Fitting a nanobody to an SseB-like protein from Kribbella

Near the start of this target's chain, a methionine sits in a loop with a proline on one side and two glutamates on the other, a flexible, greasy side chain in charged company. The protein is a type III secretion system SseB-like protein from Kribbella, and the sequence here may be just one domain of it. The binder is a nanobody of 113 residues, and a script picks its mutations one at a time, making each on the best design so far. All structures here are predicted, and changes in binding are judged by a model's score for the interface, with nothing measured at the bench.

The target sequence: MSEYLVAPMEEPDWVVSAEELAAALRERWPLARVGLGAVEGSSMLLEALIPLQPAPRELGVALSGTGQAVTLEPADLEAAAEFAVWFAGTLLPGRGIHLIEPGSMRSVEIVAGVSADEVRAGLT

The starting nanobody: EVQLVESGGGVVQPGGSLRLSCVASRIDYRLLLVAWYRQTPGNQRDWLATITSSGFTSYADSVKGRFTVSRDNAKNTVYLQMNSLRPEDTALYYCRDGMGDYWGQGTLVTVSS

Residues are numbered sequentially along each chain, with no antibody numbering scheme, and CDR1, CDR2 and CDR3 are the nanobody's three binding loops. At the outset, the model cannot place the nanobody on the target with any confidence.

What happens with L33W, which swaps a CDR1 leucine for tryptophan? The variant is inferior to the starting design by the score. Tryptophan offers a broad ring system for burial, but it needs room. Neither version settles into a reliable pose, so there are no contacts to explain the drop, and Leu33 stays.

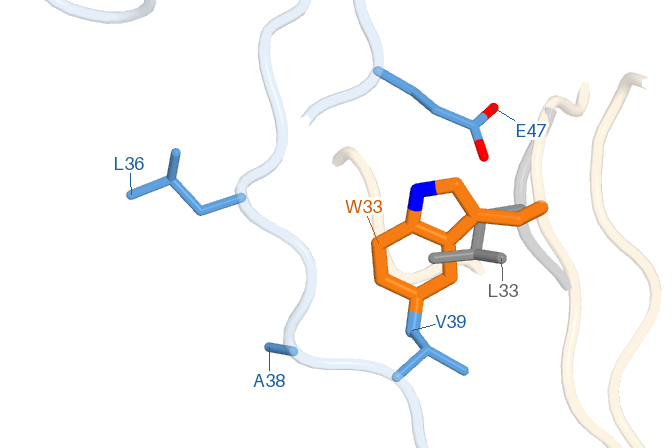
L33W near the target's Leu36, Val39 and Glu47, with the old binder laid onto the new pose, the old side chain in gray, the new one in orange and target residues in blue. Throughout, dashed lines are the polar contacts of just the one model drawn; the text follows the consensus of the predictions, so the two can differ.

How does T52Y, in CDR2, fare? It is expected to be a weaker binder than the start. A short, branched side chain gives way to a long aromatic one, with its hydroxyl much farther from the backbone. The placement remains uncertain, which leaves the cause unknown.

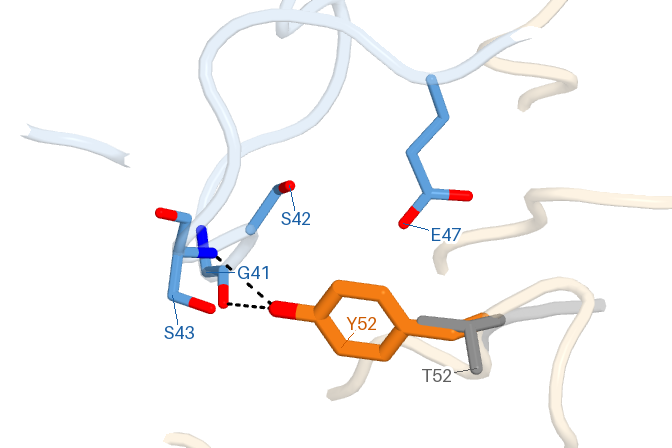
T52Y beside the target's Ser42, Ser43 and Glu47, with the old binder laid onto the new pose.

What about G98Y, in CDR3? By the score, this is inferior to the starting design. Replacing glycine adds bulk and restricts the shapes a loop can take. Either could matter, but without a dependable model of the complex the two cannot be separated.

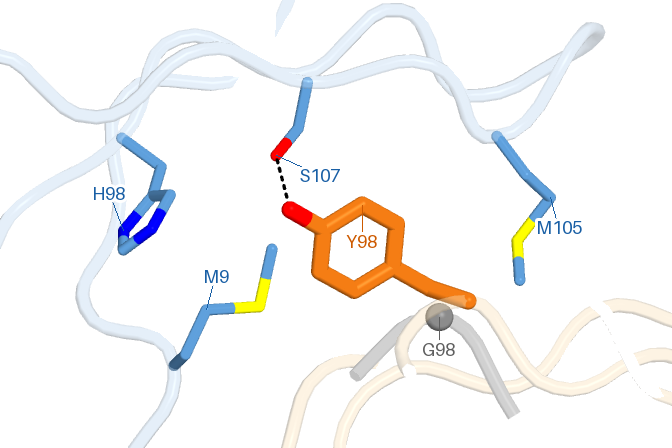
G98Y with the target's Met9, His98 and Met105.

How does the nanobody respond to R96S, also in CDR3? The prediction is for a weaker binder. Serine gives up both the positive charge and the long reach of arginine. Once more, neither design docks convincingly, so no particular lost contact can be blamed.

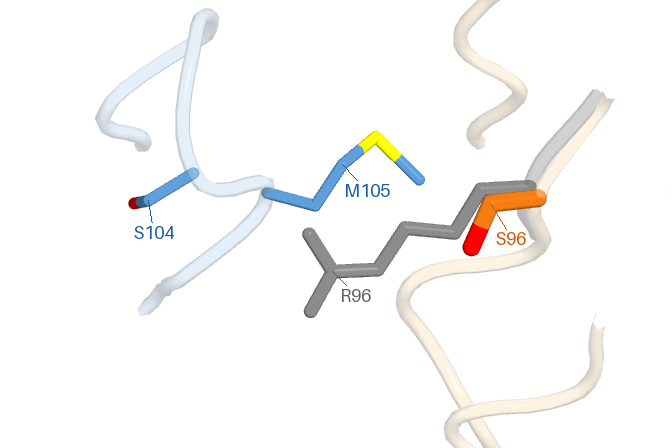
R96S with the target's Ser104 and Met105.

What does F56Y do by adding a hydroxyl to a CDR2 ring? The variant comes out inferior by the score. The tip of the ring can now form hydrogen bonds, but the binding mode is still unresolved and offers no explanation. The starting sequence remains the best design so far.

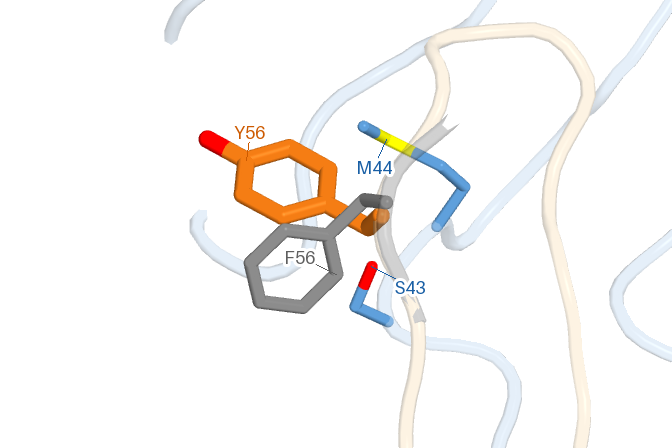
F56Y near the target's Ser43 and Met44, with the old binder laid onto the new pose.

And L32I, which trades a CDR1 leucine for its isomer? This variant is expected to be a stronger binder than the start. A confident pose now appears, with the nanobody's Ile32 resting against Met9, the methionine in the target's loop. Isoleucine branches closer to the backbone than leucine, which may give that flexible side chain a firmer hydrophobic surface to lie on. With no trustworthy earlier pose to compare, that is only an inference. L32I is carried forward.

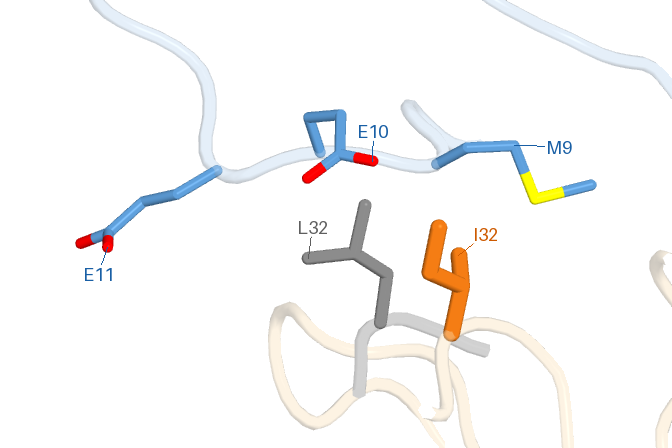
L32I with the target's Met9, Glu10 and Glu11.

What comes of D97Y, in CDR3? The variant is far inferior to the best design so far by the score. The nanobody's Asp97 only grazes the target's Met105, yet with tyrosine in its place the model no longer finds a convincing pose. So light a contact does not explain so large a loss. Perhaps the aspartate helps to shape its own loop.

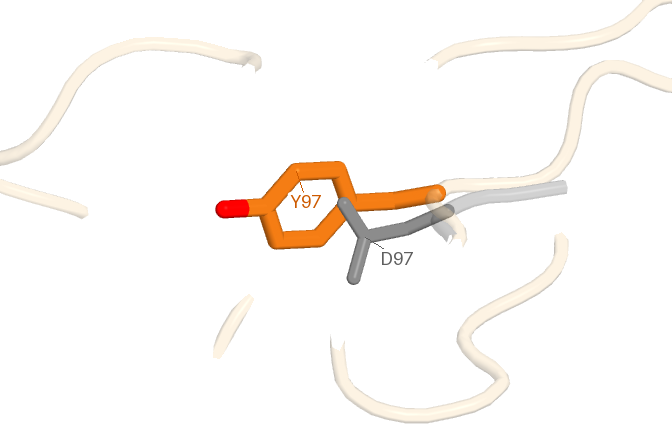
D97Y, with no target residue close enough to be drawn.

Next door, how does R96Y turn out? A much weaker binder is expected. The nanobody's Arg96 donates a hydrogen bond to the backbone of the target's Ser104 and lies against Met105. With tyrosine, the docking becomes uncertain. Arginine has a flexible hydrocarbon stem that can follow a methionine's contour, and a rigid ring probably cannot take the same path.

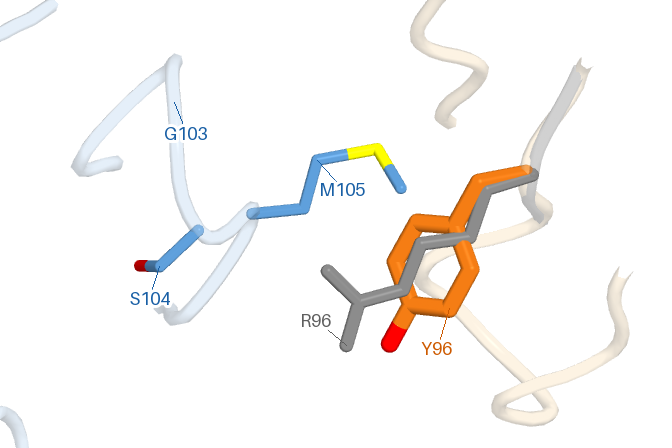
R96Y with the target's Gly103, Ser104 and Met105, the variant laid onto the earlier design's pose.

What is the effect of T50F, in CDR2? By the score, it is inferior by a wide margin. The nanobody's Thr50 does two jobs, hydrogen bonding to the backbone of the target's Pro102 while packing against Pro102 and Met105. Phenylalanine has no hydroxyl for the first and is probably too large for the second, and the variant has no reliable pose.

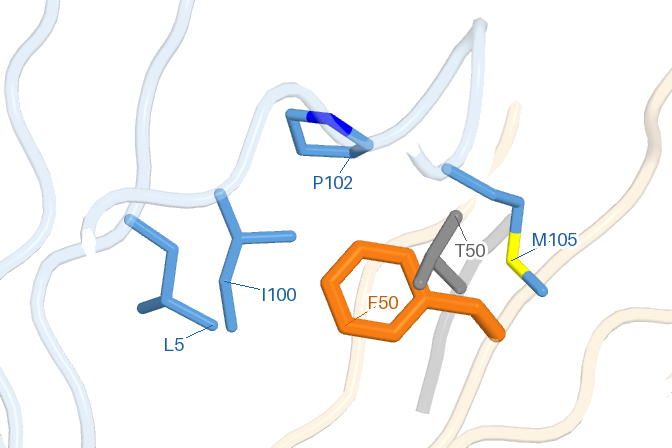
T50F with the target's Leu5, Ile100, Pro102 and Met105.

What happens when S58A takes a hydroxyl out of CDR2? The variant is expected to be a much stronger binder. The nanobody's Ser58 forms a hydrogen bond with the target's Glu3 and touches Pro102, whereas alanine keeps only the proline contact. A hydrogen bond is not automatically a gain, because both partners must give up water to make it. A likely reading is that a plain methyl group suits the nonpolar proline ring and the bond to Glu3 is worth little. S58A joins L32I in the best design so far.

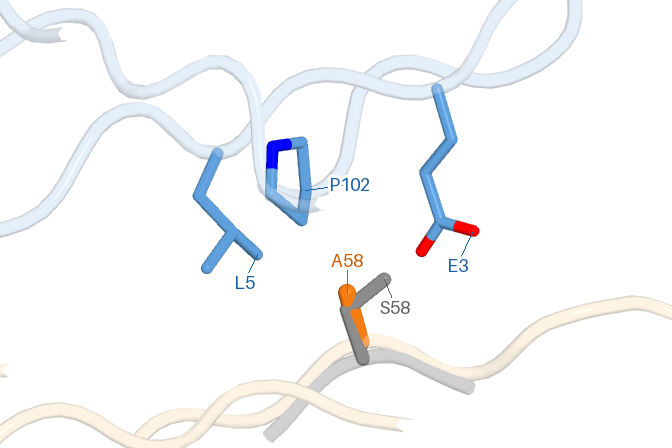
S58A with the target's Glu3, Leu5 and Pro102.

How does R96K, one positive side chain for another, compare? The two designs are about level by the score. Lysine still lies against the target's Met105 but loses the hydrogen bond to the Ser104 backbone, and elsewhere the nanobody's Ser54 comes into contact with the target's Glu10. Taken with serine and tyrosine at position 96, this suggests that a long, flexible, positive side chain matters more than that one bond. With no advantage to lysine, Arg96 stays.

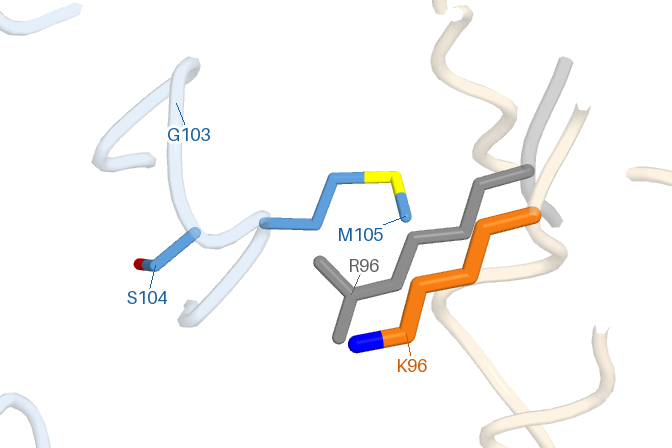
R96K with the target's Gly103, Ser104 and Met105.

What does F56Y do on the design that now carries L32I and S58A? It is expected to bind more weakly than that design. The nanobody's Phe56 touches the target's Ala7, Pro8, Ser64, Gln68 and Ala69. Tyrosine keeps these apart from Ser64, reaches Leu5, and adds hydrogen bonds to Thr66 and Gln68. The contacts look richer, so they do not account for the result. Possibly the new bonds fail to repay the cost of fitting in a still larger, more polar side chain.

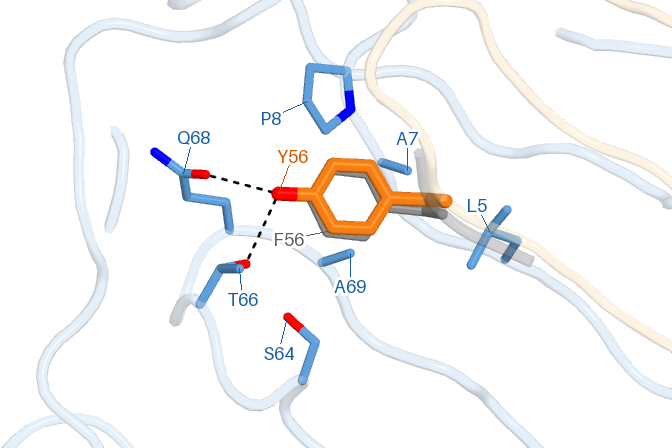
F56Y with the target's Leu5, Ala7, Pro8, Thr66, Gln68 and Ala69.

What follows when S53G removes a CDR2 side chain altogether? The variant is superior by the score. The nanobody's Ser53 hydrogen bonds to the backbone of the target's Met9, and glycine makes that link directly, backbone to backbone. The neighboring Ser54 also gains contact with the target's Glu10, although the same contact comes with R96K for no net benefit. Glycine's freedom may let CDR2 lie more snugly along the target's loop. S53G is kept.

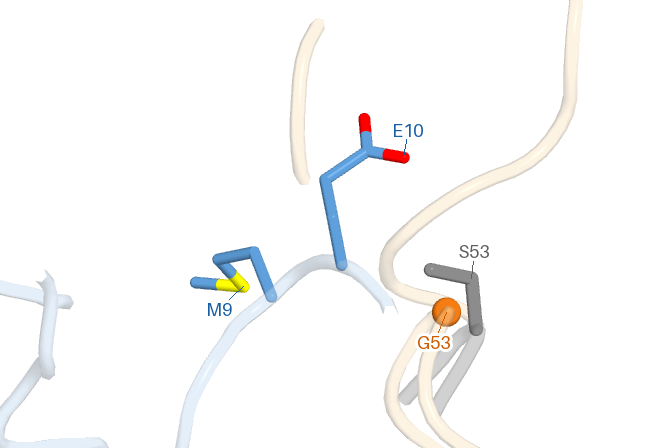
S53G with the target's Met9 and Glu10.

Back in CDR3, how does G98F fare? It is expected to be a far weaker binder than the best design so far. The nanobody's Gly98 just brushes the target's Met105, and with phenylalanine the model loses confidence in the pose. An aromatic ring is often a good partner for methionine, but both rings tried here lower the score. The position may lack room, or the loop may need glycine's flexibility.

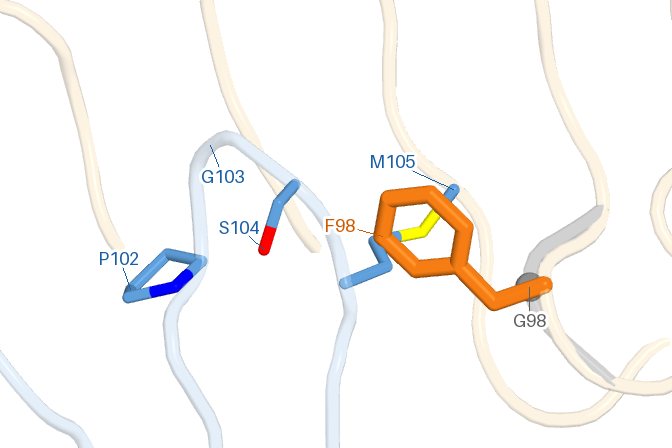
G98F with the target's Pro102, Gly103, Ser104 and Met105, the variant laid onto the earlier design's pose.

What about A58P, which puts a proline into CDR2? The score makes this variant far inferior. Proline keeps the contact with the target's Pro102 and adds one with Leu5. Elsewhere, the nanobody's Ser54 loses the target's Glu10 and its Phe56 loses Ala7, while an unfavorable approach between its Asp61 and the target's Glu73 also disappears. These scattered changes suggest that proline, with its constrained backbone and missing amide hydrogen, shifts how CDR2 sits. Ala58 stays.

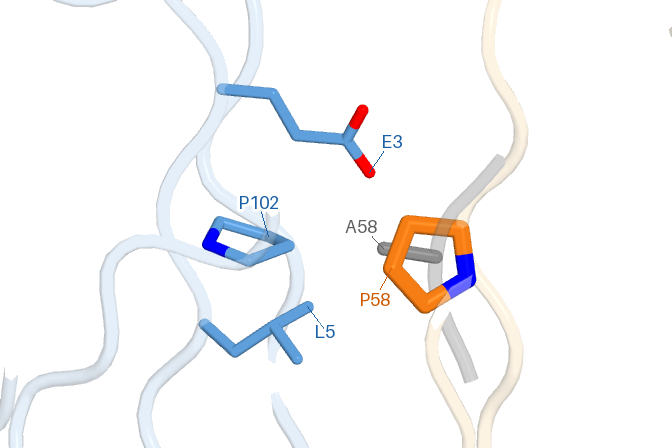
A58P with the target's Glu3, Leu5 and Pro102.

What if F56A cuts the CDR2 ring down to a methyl group? A stronger binder is expected. The ring's contacts with the target's Ala7, Pro8, Ser64, Gln68 and Ala69 all go, and alanine touches only Leu5. Meanwhile, the nanobody's Thr52 gains a hydrogen bond to the backbone of the target's Pro8. The ring may have been acting as a spacer that holds CDR2 slightly off the target, which would also fit the result with the larger tyrosine. F56A is carried forward.

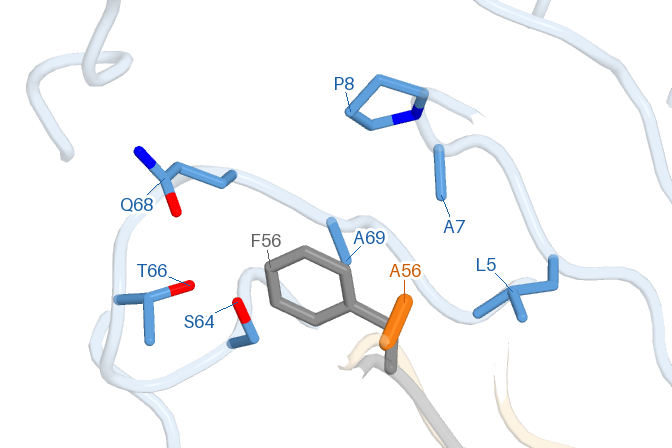
F56A with the target's Leu5, Ala7, Pro8, Ser64, Gln68 and Ala69.

How does A35L, in CDR1, turn out? By the score, it is greatly inferior to the best design so far. The nanobody's Ala35 already sits against the target's Met105, and the leucine variant cannot be docked with confidence. Both side chains are hydrophobic, so size is the likely problem, with the methionine leaving space for little more than a methyl group.

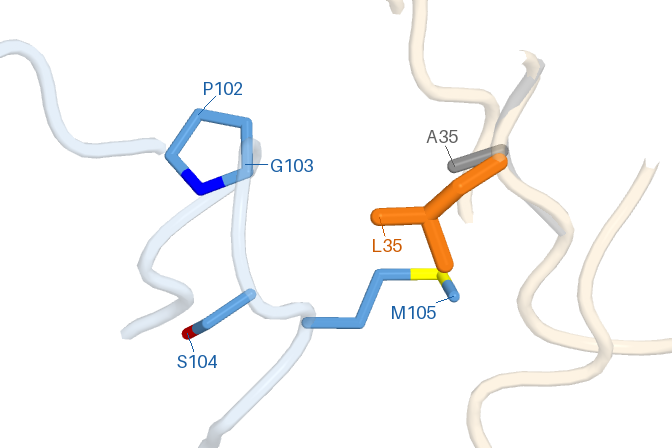
A35L with the target's Pro102, Gly103, Ser104 and Met105, the variant laid onto the earlier design's pose.

The best design overall carries L32I, S53G, F56A and S58A. It is far superior to the start by the score, and its predicted interface is confident.

Its sequence: EVQLVESGGGVVQPGGSLRLSCVASRIDYRLILVAWYRQTPGNQRDWLATITGSGATAYADSVKGRFTVSRDNAKNTVYLQMNSLRPEDTALYYCRDGMGDYWGQGTLVTVSS

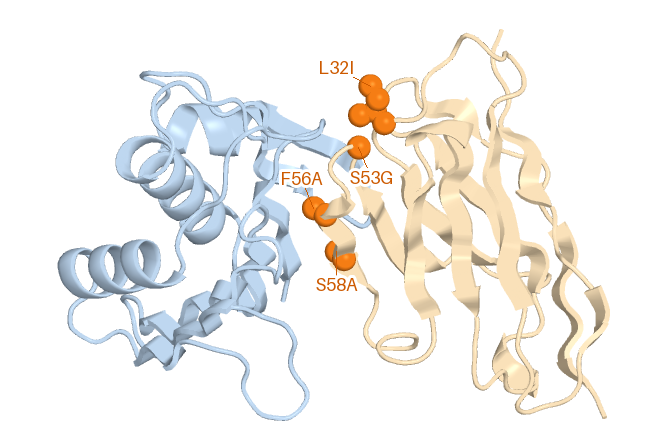
The whole final complex, with the target in pale blue, the nanobody in pale orange and the side chains that differ from the start as orange spheres.

The predictions favor a binder that covers the target's two methionines, Met9 and Met105, and hydrogen bonds to the loop backbone beside each. At Met9, the nanobody supplies the aliphatic side chains of Ile32 and Leu33. Its Thr52, Gly53 and Ser54 bond to the backbone of the target's Pro8 and Met9, and its Arg30 forms a salt bridge with Glu10, though that pairing is never tested by mutation.

Around the target's Met105, the models favor a close fit from the nanobody's Leu33, a small Ala35, Thr50 and a long, positive side chain at 96, either arginine or lysine. The target's backbone from Pro102 to Ser104 takes hydrogen bonds from Thr50, Arg96 and the framework residues Tyr37 and Trp47. Alanine is the preferred choice among those tried at 56 and 58, facing the target's Leu5 and Pro102 respectively.

What the predictions disfavor is mostly bulk: new aromatic rings at nanobody positions 33, 50, 52, 96, 97 and 98, leucine at 35, and proline at 58. Extra side-chain hydrogen bonds to the target's Glu3, Thr66 or Gln68 bring no predicted reward. The computed preference is for a compact, flexible CDR2 that lies close to the target's backbone.